# Swapping residues in a minibinder for orotate phosphoribosyltransferase

The binder covers a surface of strands and loops on *Neisseria gonorrhoeae* orotate phosphoribosyltransferase, where lysine and arginine side chains lie among phenylalanines and small polar residues. The binder has 71 residues, with two helices joined to two strands by an aspartate-rich loop.

Target sequence: MTDFRQDFLKFSLAQNVLKFGEFTTKAGRRSPYFFNAGLFNDGASTLQLAKFYAQSIIESGIRFDMLFGPAYKGIILAAATAMMLAEKGVNVPFAYNRKEAKDRGEGGVLVGAPLKGRVLIIDDVISAGTSVRESIKLIEAEGATPAGVAIALDRMEKGTGKLSAVQEVEKQYGLPVAPIASLNDLFILLQNNPEFGQFLEPVRTYRRQYGVE

Starting binder: MKTNKELLKDLQKVVDKAAKKHKGDPDIYQKLKDAIFEYLKEYNDDDDDDDDVVVVYKDDDGNYAVKILSQ

Structure prediction before any mutation:
Amino acid sequence: MTDFRQDFLKFSLAQNVLKFGEFTTKAGRRSPYFFNAGLFNDGASTLQLAKFYAQSIIESGIRFDMLFGPAYKGIILAAATAMMLAEKGVNVPFAYNRKEAKDRGEGGVLVGAPLKGRVLIIDDVISAGTSVRESIKLIEAEGATPAGVAIALDRMEKGTGKLSAVQEVEKQYGLPVAPIASLNDLFILLQNNPEFGQFLEPVRTYRRQYGVE
Amino acid sequence: MKTNKELLKDLQKVVDKAAKKHKGDPDIYQKLKDAIFEYLKEYNDDDDDDDDVVVVYKDDDGNYAVKILSQ
Repeated sequence: MTDFRQDFLKFSLAQNVLKFGEFTTKAGRRSPYFFNAGLFNDGASTLQLAKFYAQSIIESGIRFDMLFGPAYKGIILAAATAMMLAEKGVNVPFAYNRKEAKDRGEGGVLVGAPLKGRVLIIDDVISAGTSVRESIKLIEAEGATPAGVAIALDRMEKGTGKLSAVQEVEKQYGLPVAPIASLNDLFILLQNNPEFGQFLEPVRTYRRQYGVE
Repeated sequence: MKTNKELLKDLQKVVDKAAKKHKGDPDIYQKLKDAIFEYLKEYNDDDDDDDDVVVVYKDDDGNYAVKILSQ
């Protein structure tokens, strides 16, 4: 069902996870919207989010054998999404890591199933890619293969260069990235929902200034 | 390169100065946001949290404070 991207954005607005307004970023930009995945913080919202991830992952066609969720946000996402994938008949193991450094050998930070086969990384967003890069290193150190990255929202917003963080990961590692929704989907939502009409032009202007294809 | 802790200290100074300058202004939140924006336009950092947002708010004691919200 391809409509799930619009449903996800409406859900995110209803949860106050996605907000319109004027938001100053650390990069010195005035963004007309903000996505704070930390506000998916109760049982019902986490369950619904996991259903969106499961549907997005299946729709992506990415072949994988297990999930990996980098700490801390990815831990809950990996477990909850694995549950919803199992409900859809895709029963896969999952793993995650501890954040605290261990001086003892490789694998000392890993928890859950052993990393084997094709490992799909699951996280809420990709900012500058550090979490993804660290996850790739852990996966490869265990002799497994990164399969791709599943995220909630692709901002389609250039970083310091001409590419978005998602595009940098795709280019640097040759990995597919599967977002539940993107800035393009948000723009469609604004065009089709007059109650948010005042934000259409700020988002259009922002996309012209900072967007990527 | 500044850590978020160091950046927050600098931003708190920016906010304190602007809050004193604009004491009693009904648009004070916009003035504080503008001061933060002007400071951050000169801040150029390549780290993972560049799309984080900087929020000014009034704490329980009535003081203006700054926090960084990440994705």

All structures and binding outcomes here are computed predictions, not laboratory measurements. Each round alters the incumbent, the best design so far, and its swaps carry forward only if the variant takes over.

## Round 1: Q30N, K33L, D49P, D51N

Problem: In the binder's second helix, Q30 hydrogen-bonds and K33 salt-bridges to target E22. In its loop, D49 pairs with target K26, and D51 with target R155 and S127. How does the Q30N, K33L, D49P, D51N variant bind compared with the start?

Solution: It is predicted to bind more weakly. P49 meets target T160 and N51 stays against target R155, but the old polar links vanish. Their loss probably matters, though no single swap can be blamed.

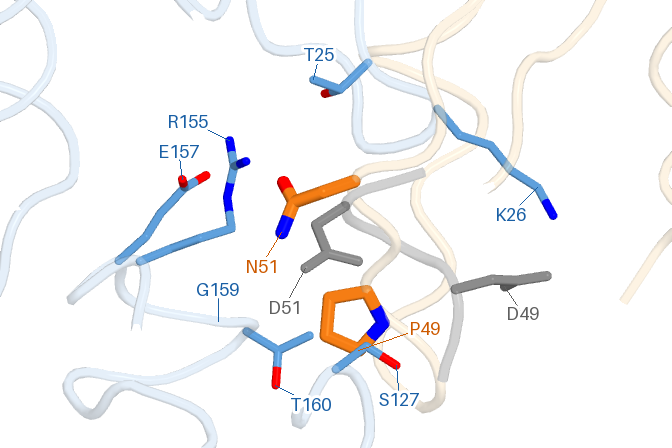
D51N and D49P near target K26, S127, R155 and T160, with old side chains gray, new ones orange and target residues blue. Dashes in these pictures mark polar contacts in a single prediction; the description keeps to bonds found in a majority of the models.

## Round 2: D48L

Problem: Binder loop residue D48 hydrogen-bonds to target S127 and T130. How does D48L alter the interaction?

Solution: The modelled interaction is essentially unaltered, so the incumbent stays. Leucine rests against target A128, perhaps offsetting the lost hydrogen bonds.

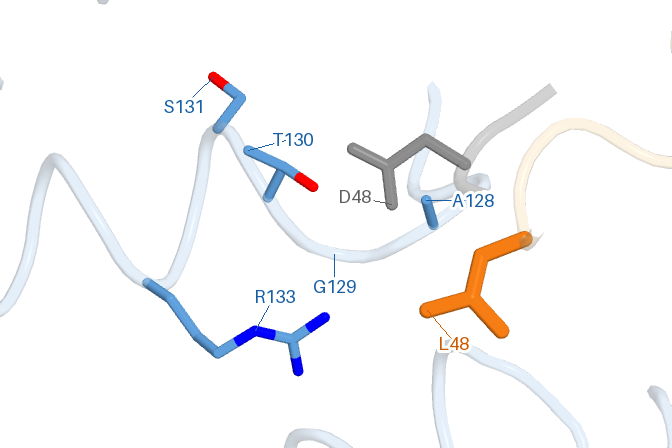
D48L beside target A128, G129 and T130.

## Round 3: K33H

Problem: The binder's helical K33 forms a salt bridge with target E22. Which way does binding move with K33H?

Solution: Sharply downward, in the prediction. The variant cannot be placed reliably, so its contacts are unknown. Histidine, shorter and mostly uncharged, is plausibly a poor partner for glutamate.

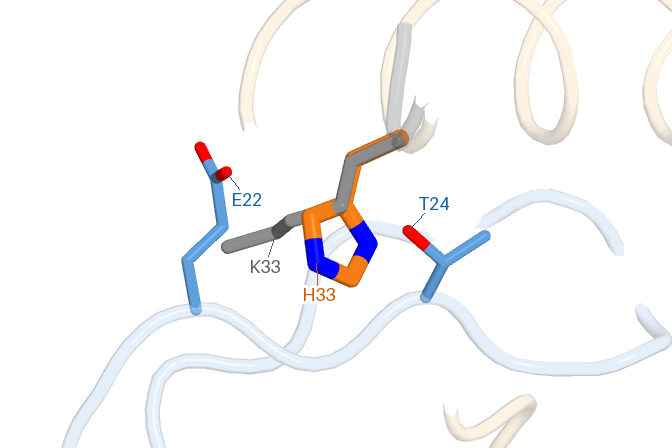
K33H near target E22 and T24, with the variant laid onto the earlier design's pose.

## Round 4: D45N, D49G

Problem: In the binder loop, D45 has no lasting target contact, while D49 salt-bridges to target K26. Would D45N with D49G be expected to raise or lower binding?

Solution: Raise it, most likely, and both swaps carry forward. N45 remains unengaged, while the G49 backbone hydrogen-bonds to target S127. Glycine's flexibility or less crowding of negative charge may help the loop settle.

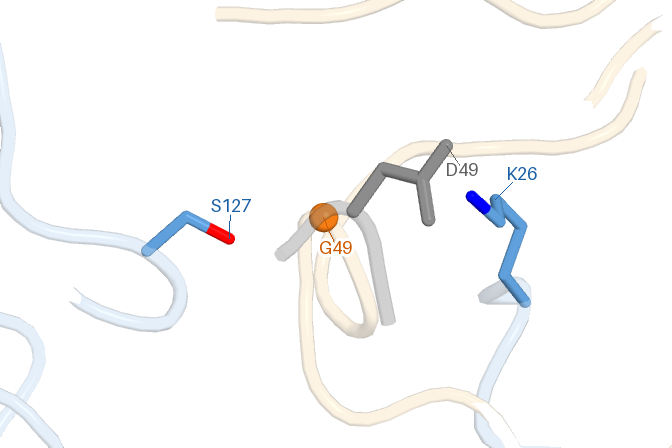
D49G with target K26 and S127.

## Round 5: D34A, L40Y

Problem: On the binder's second helix, D34 salt-bridges to target R30 and L40 lies against target K26. Does D34A with L40Y hurt or help?

Solution: It hurts predicted binding badly, and no trustworthy arrangement of the complex emerges. Alanine cannot keep the salt bridge, and tyrosine may crowd the target's lysine; either could be responsible.

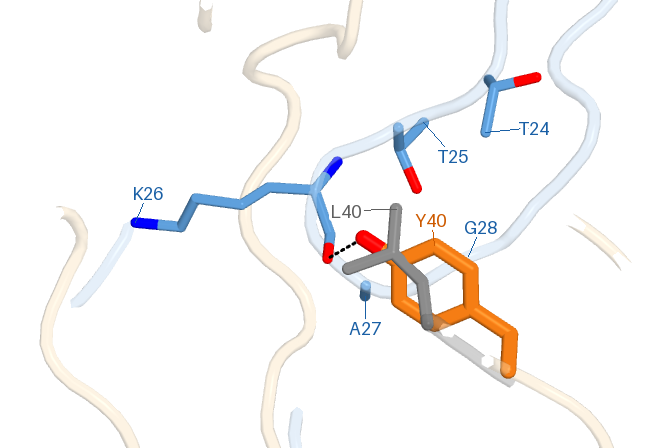
L40Y beside target T24 through G28.

## Round 6: D48M

Problem: The incumbent's D48 now touches target A128 and hydrogen-bonds to target T130. Describe how the D48M variant binds by comparison.

Solution: It is predicted to bind far more weakly, with no dependable placement. Losing a polar side chain may contribute, but leucine is tolerated in the starting design, so the cost may depend on the surrounding loop.

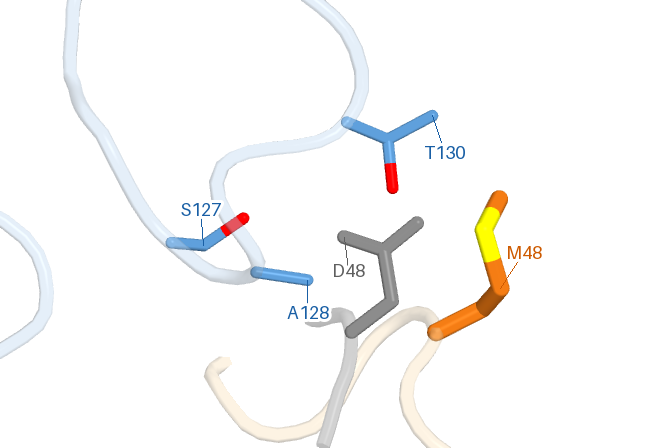
D48M near target S127, A128 and T130.

## Round 7: D48E, V54Q

Problem: Binder D48 contacts target A128 and T130, while V54, in the first strand, shares a backbone hydrogen bond with target T24. How do D48E and V54Q alter the interaction?

Solution: The computed interaction is greatly diminished. Q54 keeps the strand bond, but E48 shifts to target T160, and binder D50 loses its backbone bonds to target K26 and A27. The loop appears displaced, and either swap could be the cause.

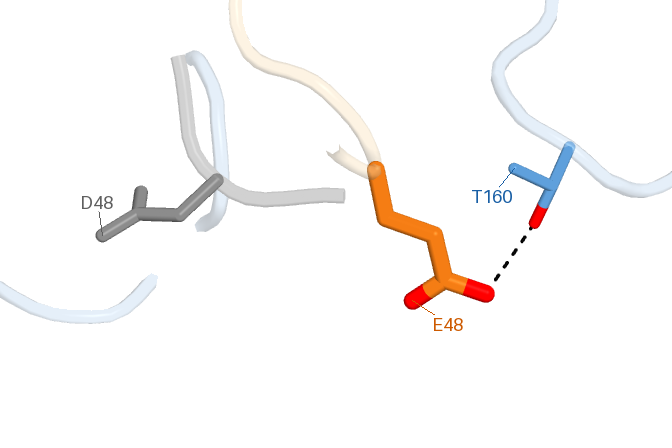
D48E and target T160, with the old binder laid onto the new pose.

## Round 8: D34Y, D48Q

Problem: Binder D34 pairs with target R30, and binder D48 meets target A128 and T130. Where do D34Y and D48Q send binding?

Solution: Downward, by prediction. Y34 finds no stable partner, Q48 only grazes the target, and binder F37 loses contact with target R29. Loosening both helix and loop may explain the decline.

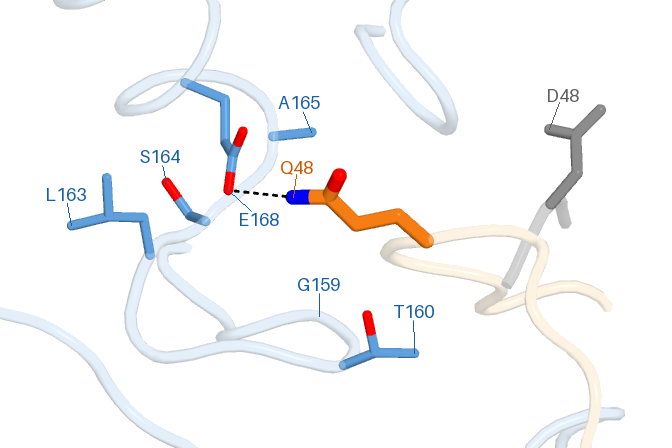
D48Q near target G159, T160 and A165, with the old binder laid onto the new pose.

## Round 9: D34T, F37V, G49N, L69K

Problem: Near the binder's D34 salt bridge, its F37 covers target T24, G28, R29 and R30. Binder G49 bonds to target S127, and L69, in the second strand, touches target F34. Should D34T, F37V, G49N and L69K raise or lower binding?

Solution: They are expected to lower it substantially. T34 hydrogen-bonds to target R30, but V37 and N49 make only glancing contact, and K69 approaches the like-charged target K19. Lost aromatic packing and charge repulsion are both plausible causes.

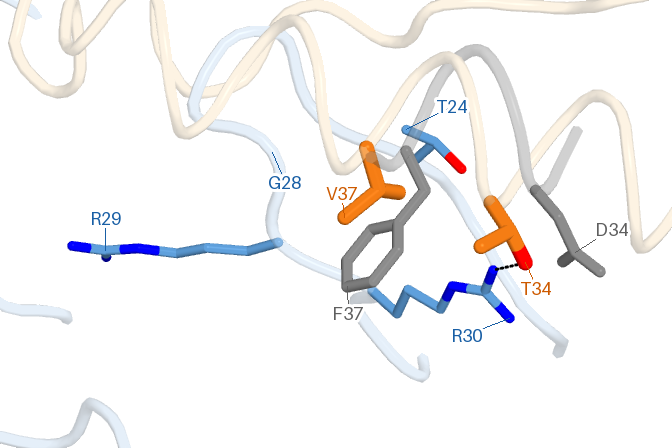
F37V and D34T with target T24, G28, R29 and R30.

## Round 10: D46Y

Problem: Binder loop residue D46 has no consistent target partner. Say whether D46Y hurts or helps.

Solution: Neither, as modelled, and the incumbent remains. Tyrosine merely brushes target K26, probably burying too little surface to matter.

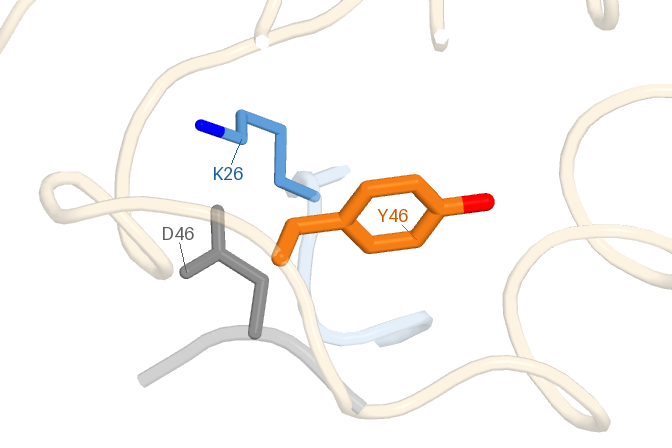
D46Y beside target K26.

## Round 11: F37A, V53Y

Problem: Binder F37 spans target T24 and G28 through R30, while first-strand V53 nestles against target F23 and F34. How does the F37A, V53Y variant compare with the incumbent?

Solution: Its predicted binding is much weaker. Y53 adds contact with target T25 and a hydrogen bond to target R155, but A37 reaches only target G28, and binder D50 loses its backbone bonds. As in round 9, removing the phenyl ring is a likely but unisolated cause.

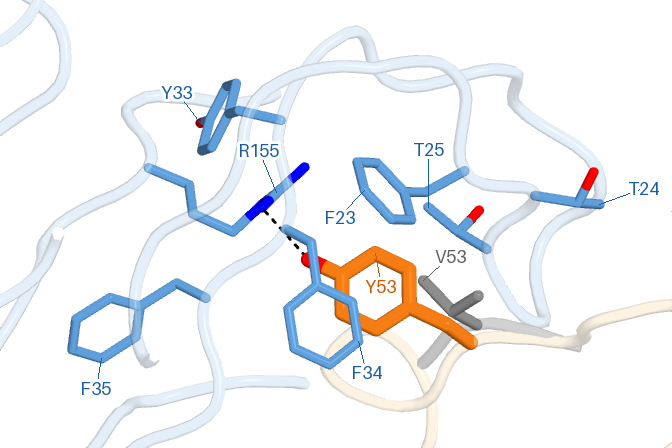
V53Y among target F23, T25, F34 and R155.

## Round 12: D34Q, D50G

Problem: Binder D34 salt-bridges to target R30, and loop residue D50 bonds backbone to backbone with target K26 and A27. State how D34Q and D50G alter the interaction.

Solution: They leave the predicted interaction about the same and are not kept. Q34 hydrogen-bonds to target R30 and G50 preserves the backbone bonds, suggesting that neither negative charge is essential.

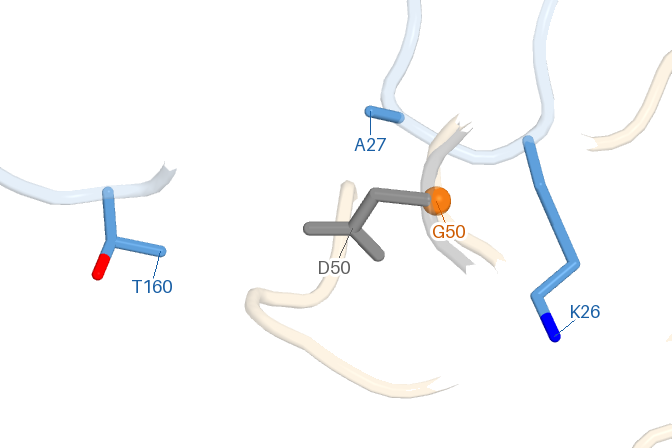
D50G with target K26, A27 and T160.

## Round 13: D47N, G49Y

Problem: In the binder loop, D47 skims target A128 and the G49 backbone bonds to target S127. Which direction does binding take with D47N and G49Y?

Solution: Predicted binding stays flat, so the incumbent holds. Y49 lies against target A27, R29, E157 and G159 and hydrogen-bonds to that glutamate, while N47 grazes target T160. These gains may only balance the lost contacts with target S127 and A128.

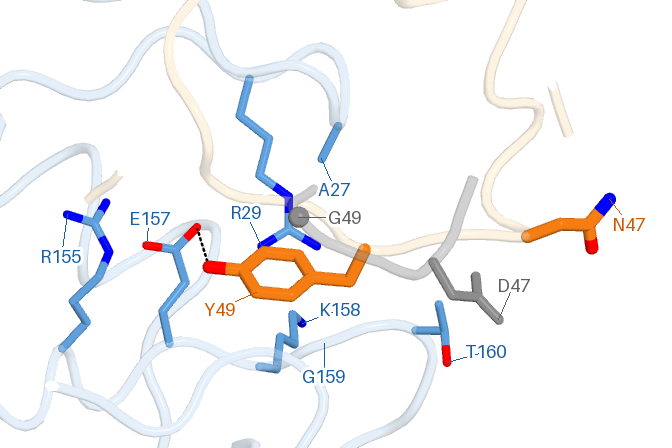
G49Y and D47N near target A27, R29, E157 and T160, with the old binder laid onto the new pose.

## Round 14: L7K, D46L, D48Y, Q71M

Problem: In the binder, first-helix L7 leans on target K26, D46 is unengaged, D48 meets target A128 and T130, and terminal Q71 touches target F35. Would L7K, D46L, D48Y and Q71M raise or lower binding?

Solution: Lower it greatly, according to the prediction. K7 brings positive charge near target K26, Y48 moves toward target T160, and binder D50 loses its backbone bonds. L46 stays free, while M71 adds contacts with target V125 and K73. Repulsion and a shifted loop may outweigh those additions.

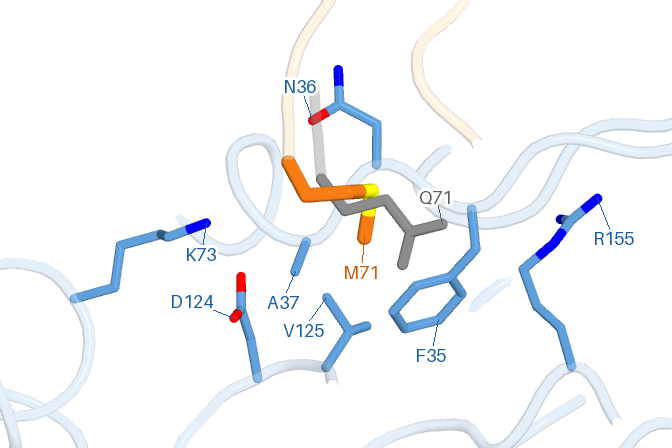
Q71M near target F35, K73, V125 and R155.

## Round 15: D50P

Problem: Binder D50 touches target A27 and shares backbone bonds with target K26 and A27. Does D50P hurt or help?

Solution: It helps predicted binding and joins the incumbent. Proline retains the backbone bonds and adds contact with target S127 and A128. Its ring may both fill space and hold the loop in a suitable shape.

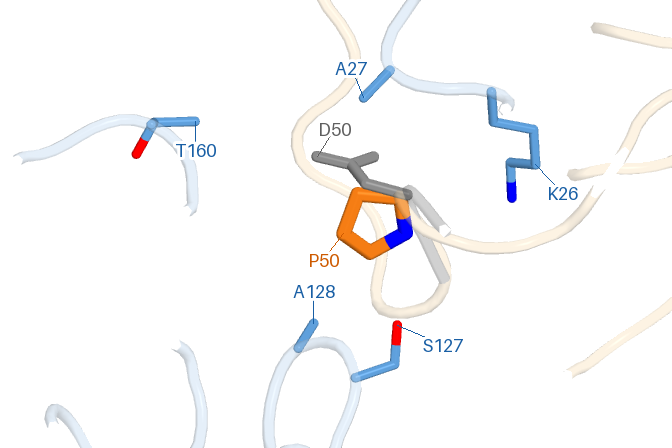
D50P among target K26, A27, S127 and A128.

## Round 16: N4D

Problem: N4, in the binder's first helix, hydrogen-bonds to target K26. Describe how the N4D variant binds.

Solution: It is expected to bind much as the incumbent does and is not adopted. D4 forms a salt bridge with target K26, perhaps gaining little because a charged group is costlier to strip of water.

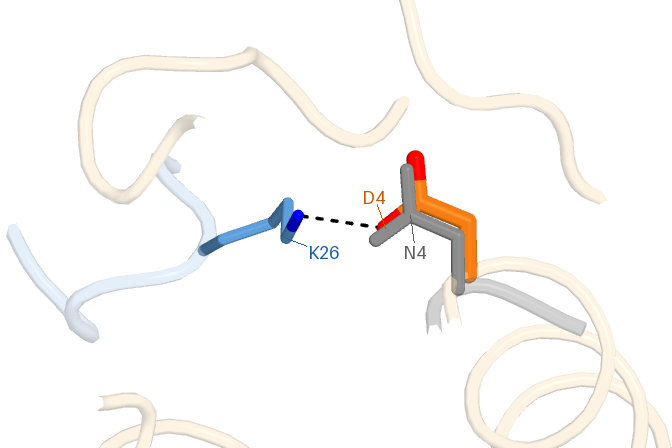
N4D beside target K26.

## Round 17: N44P, L69V

Problem: Binder loop residue N44 makes no persistent contact, and second-strand L69 rests on target F34. How do N44P and L69V alter the interaction?

Solution: The modelled interaction is enhanced, and both swaps are kept. V69 still touches target F34, and P44 meets target A27. Binder N45 gains a backbone bond to target K26, and binder D46 reaches target T160. A better-shaped loop is a plausible reason, although valine may also contribute.

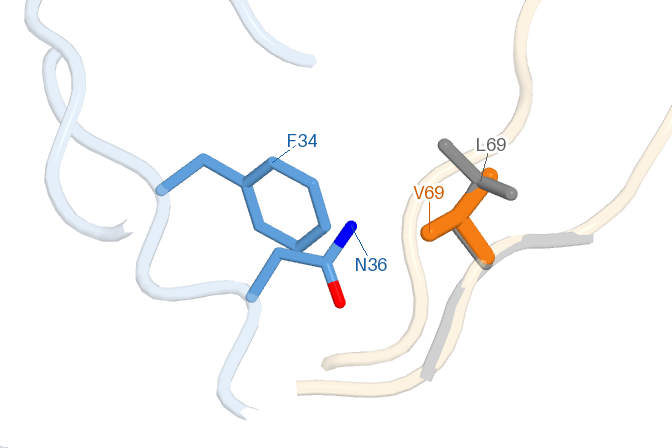
L69V with target F34 and N36.

## Round 18: I36V, D46T, D48E, V56P

Problem: In the binder, helical I36 grazes target T24, D46 touches target T160, the D48 backbone now bonds to target K26, and first-strand V56 has no regular partner. Which way does binding move with I36V, D46T, D48E and V56P?

Solution: Upward, as computed, and all four carry forward. T46 adds contact with target A27, and binder Q71 regains a hydrogen bond to target R155. The other swapped positions behave as before, so the contacts do not single out a cause. D48E also features in round 7's large decline, which suggests that its context or its companion swaps matter.

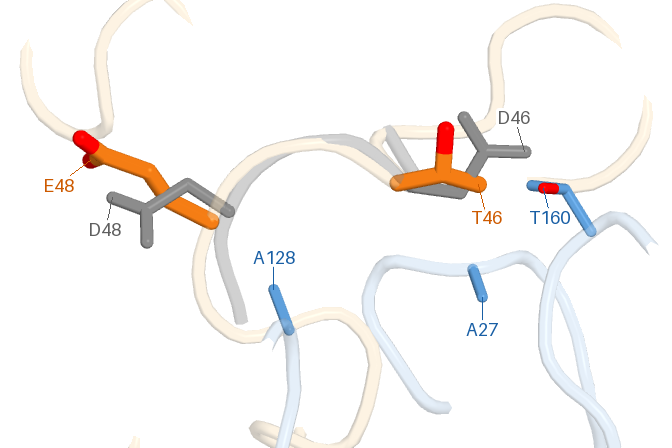
D46T and D48E near target A27, A128 and T160.

## The final design

The round 18 variant is the best overall and is predicted to bind far better than the start. It carries I36V, N44P, D45N, D46T, D48E, D49G, D50P, V56P and L69V.

Final binder: MKTNKELLKDLQKVVDKAAKKHKGDPDIYQKLKDAVFEYLKEYPNTDEGPDDVVVPYKDDDGNYAVKIVSQ

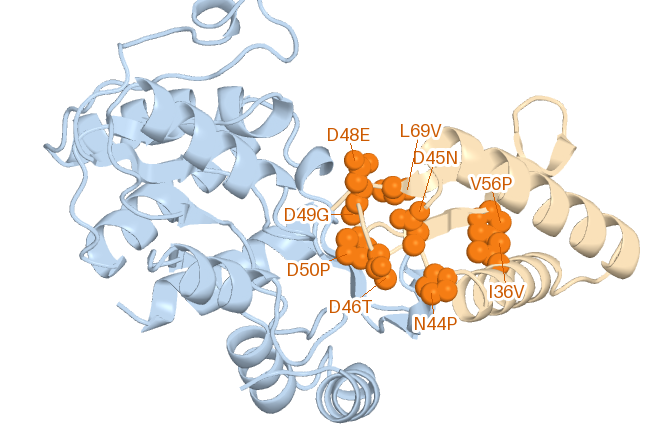
The whole final complex, with the target pale blue, the binder pale orange and side chains that differ from the start as orange spheres.

## What this target wants from a binder

The predictions favor a binder that surrounds target K26. Binder L7, L40 and I68 offer nonpolar surfaces to that lysine, while position 4 supplies a polar partner, either asparagine or aspartate. Backbone hydrogen bonds from binder positions 45, 48, 50, 52 and 54 hold the target stretch from T24 to A27. A less acidic loop is favored, with proline at 50 and, on the evidence of paired swaps, proline at 44 and glycine at 49.

On the second helix, the predictions favor lysine at 33 for target E22 and probably an aromatic ring at 37. Position 34 faces target R30 and appears to accept glutamine as well as aspartate. Valines at 53 and 69 suit the target's F23 and F34 patch, and binder Q71 reaches target K73 and R155.

The predictions argue against replacing binder K33, shrinking binder F37, or placing lysine near target K26 or K19, although the last two warnings rest on combined swaps. Binder position 48 needs reassessing whenever its loop changes. Extra side-chain contacts bring no predicted gain here when the loop loses its backbone bonds to the target.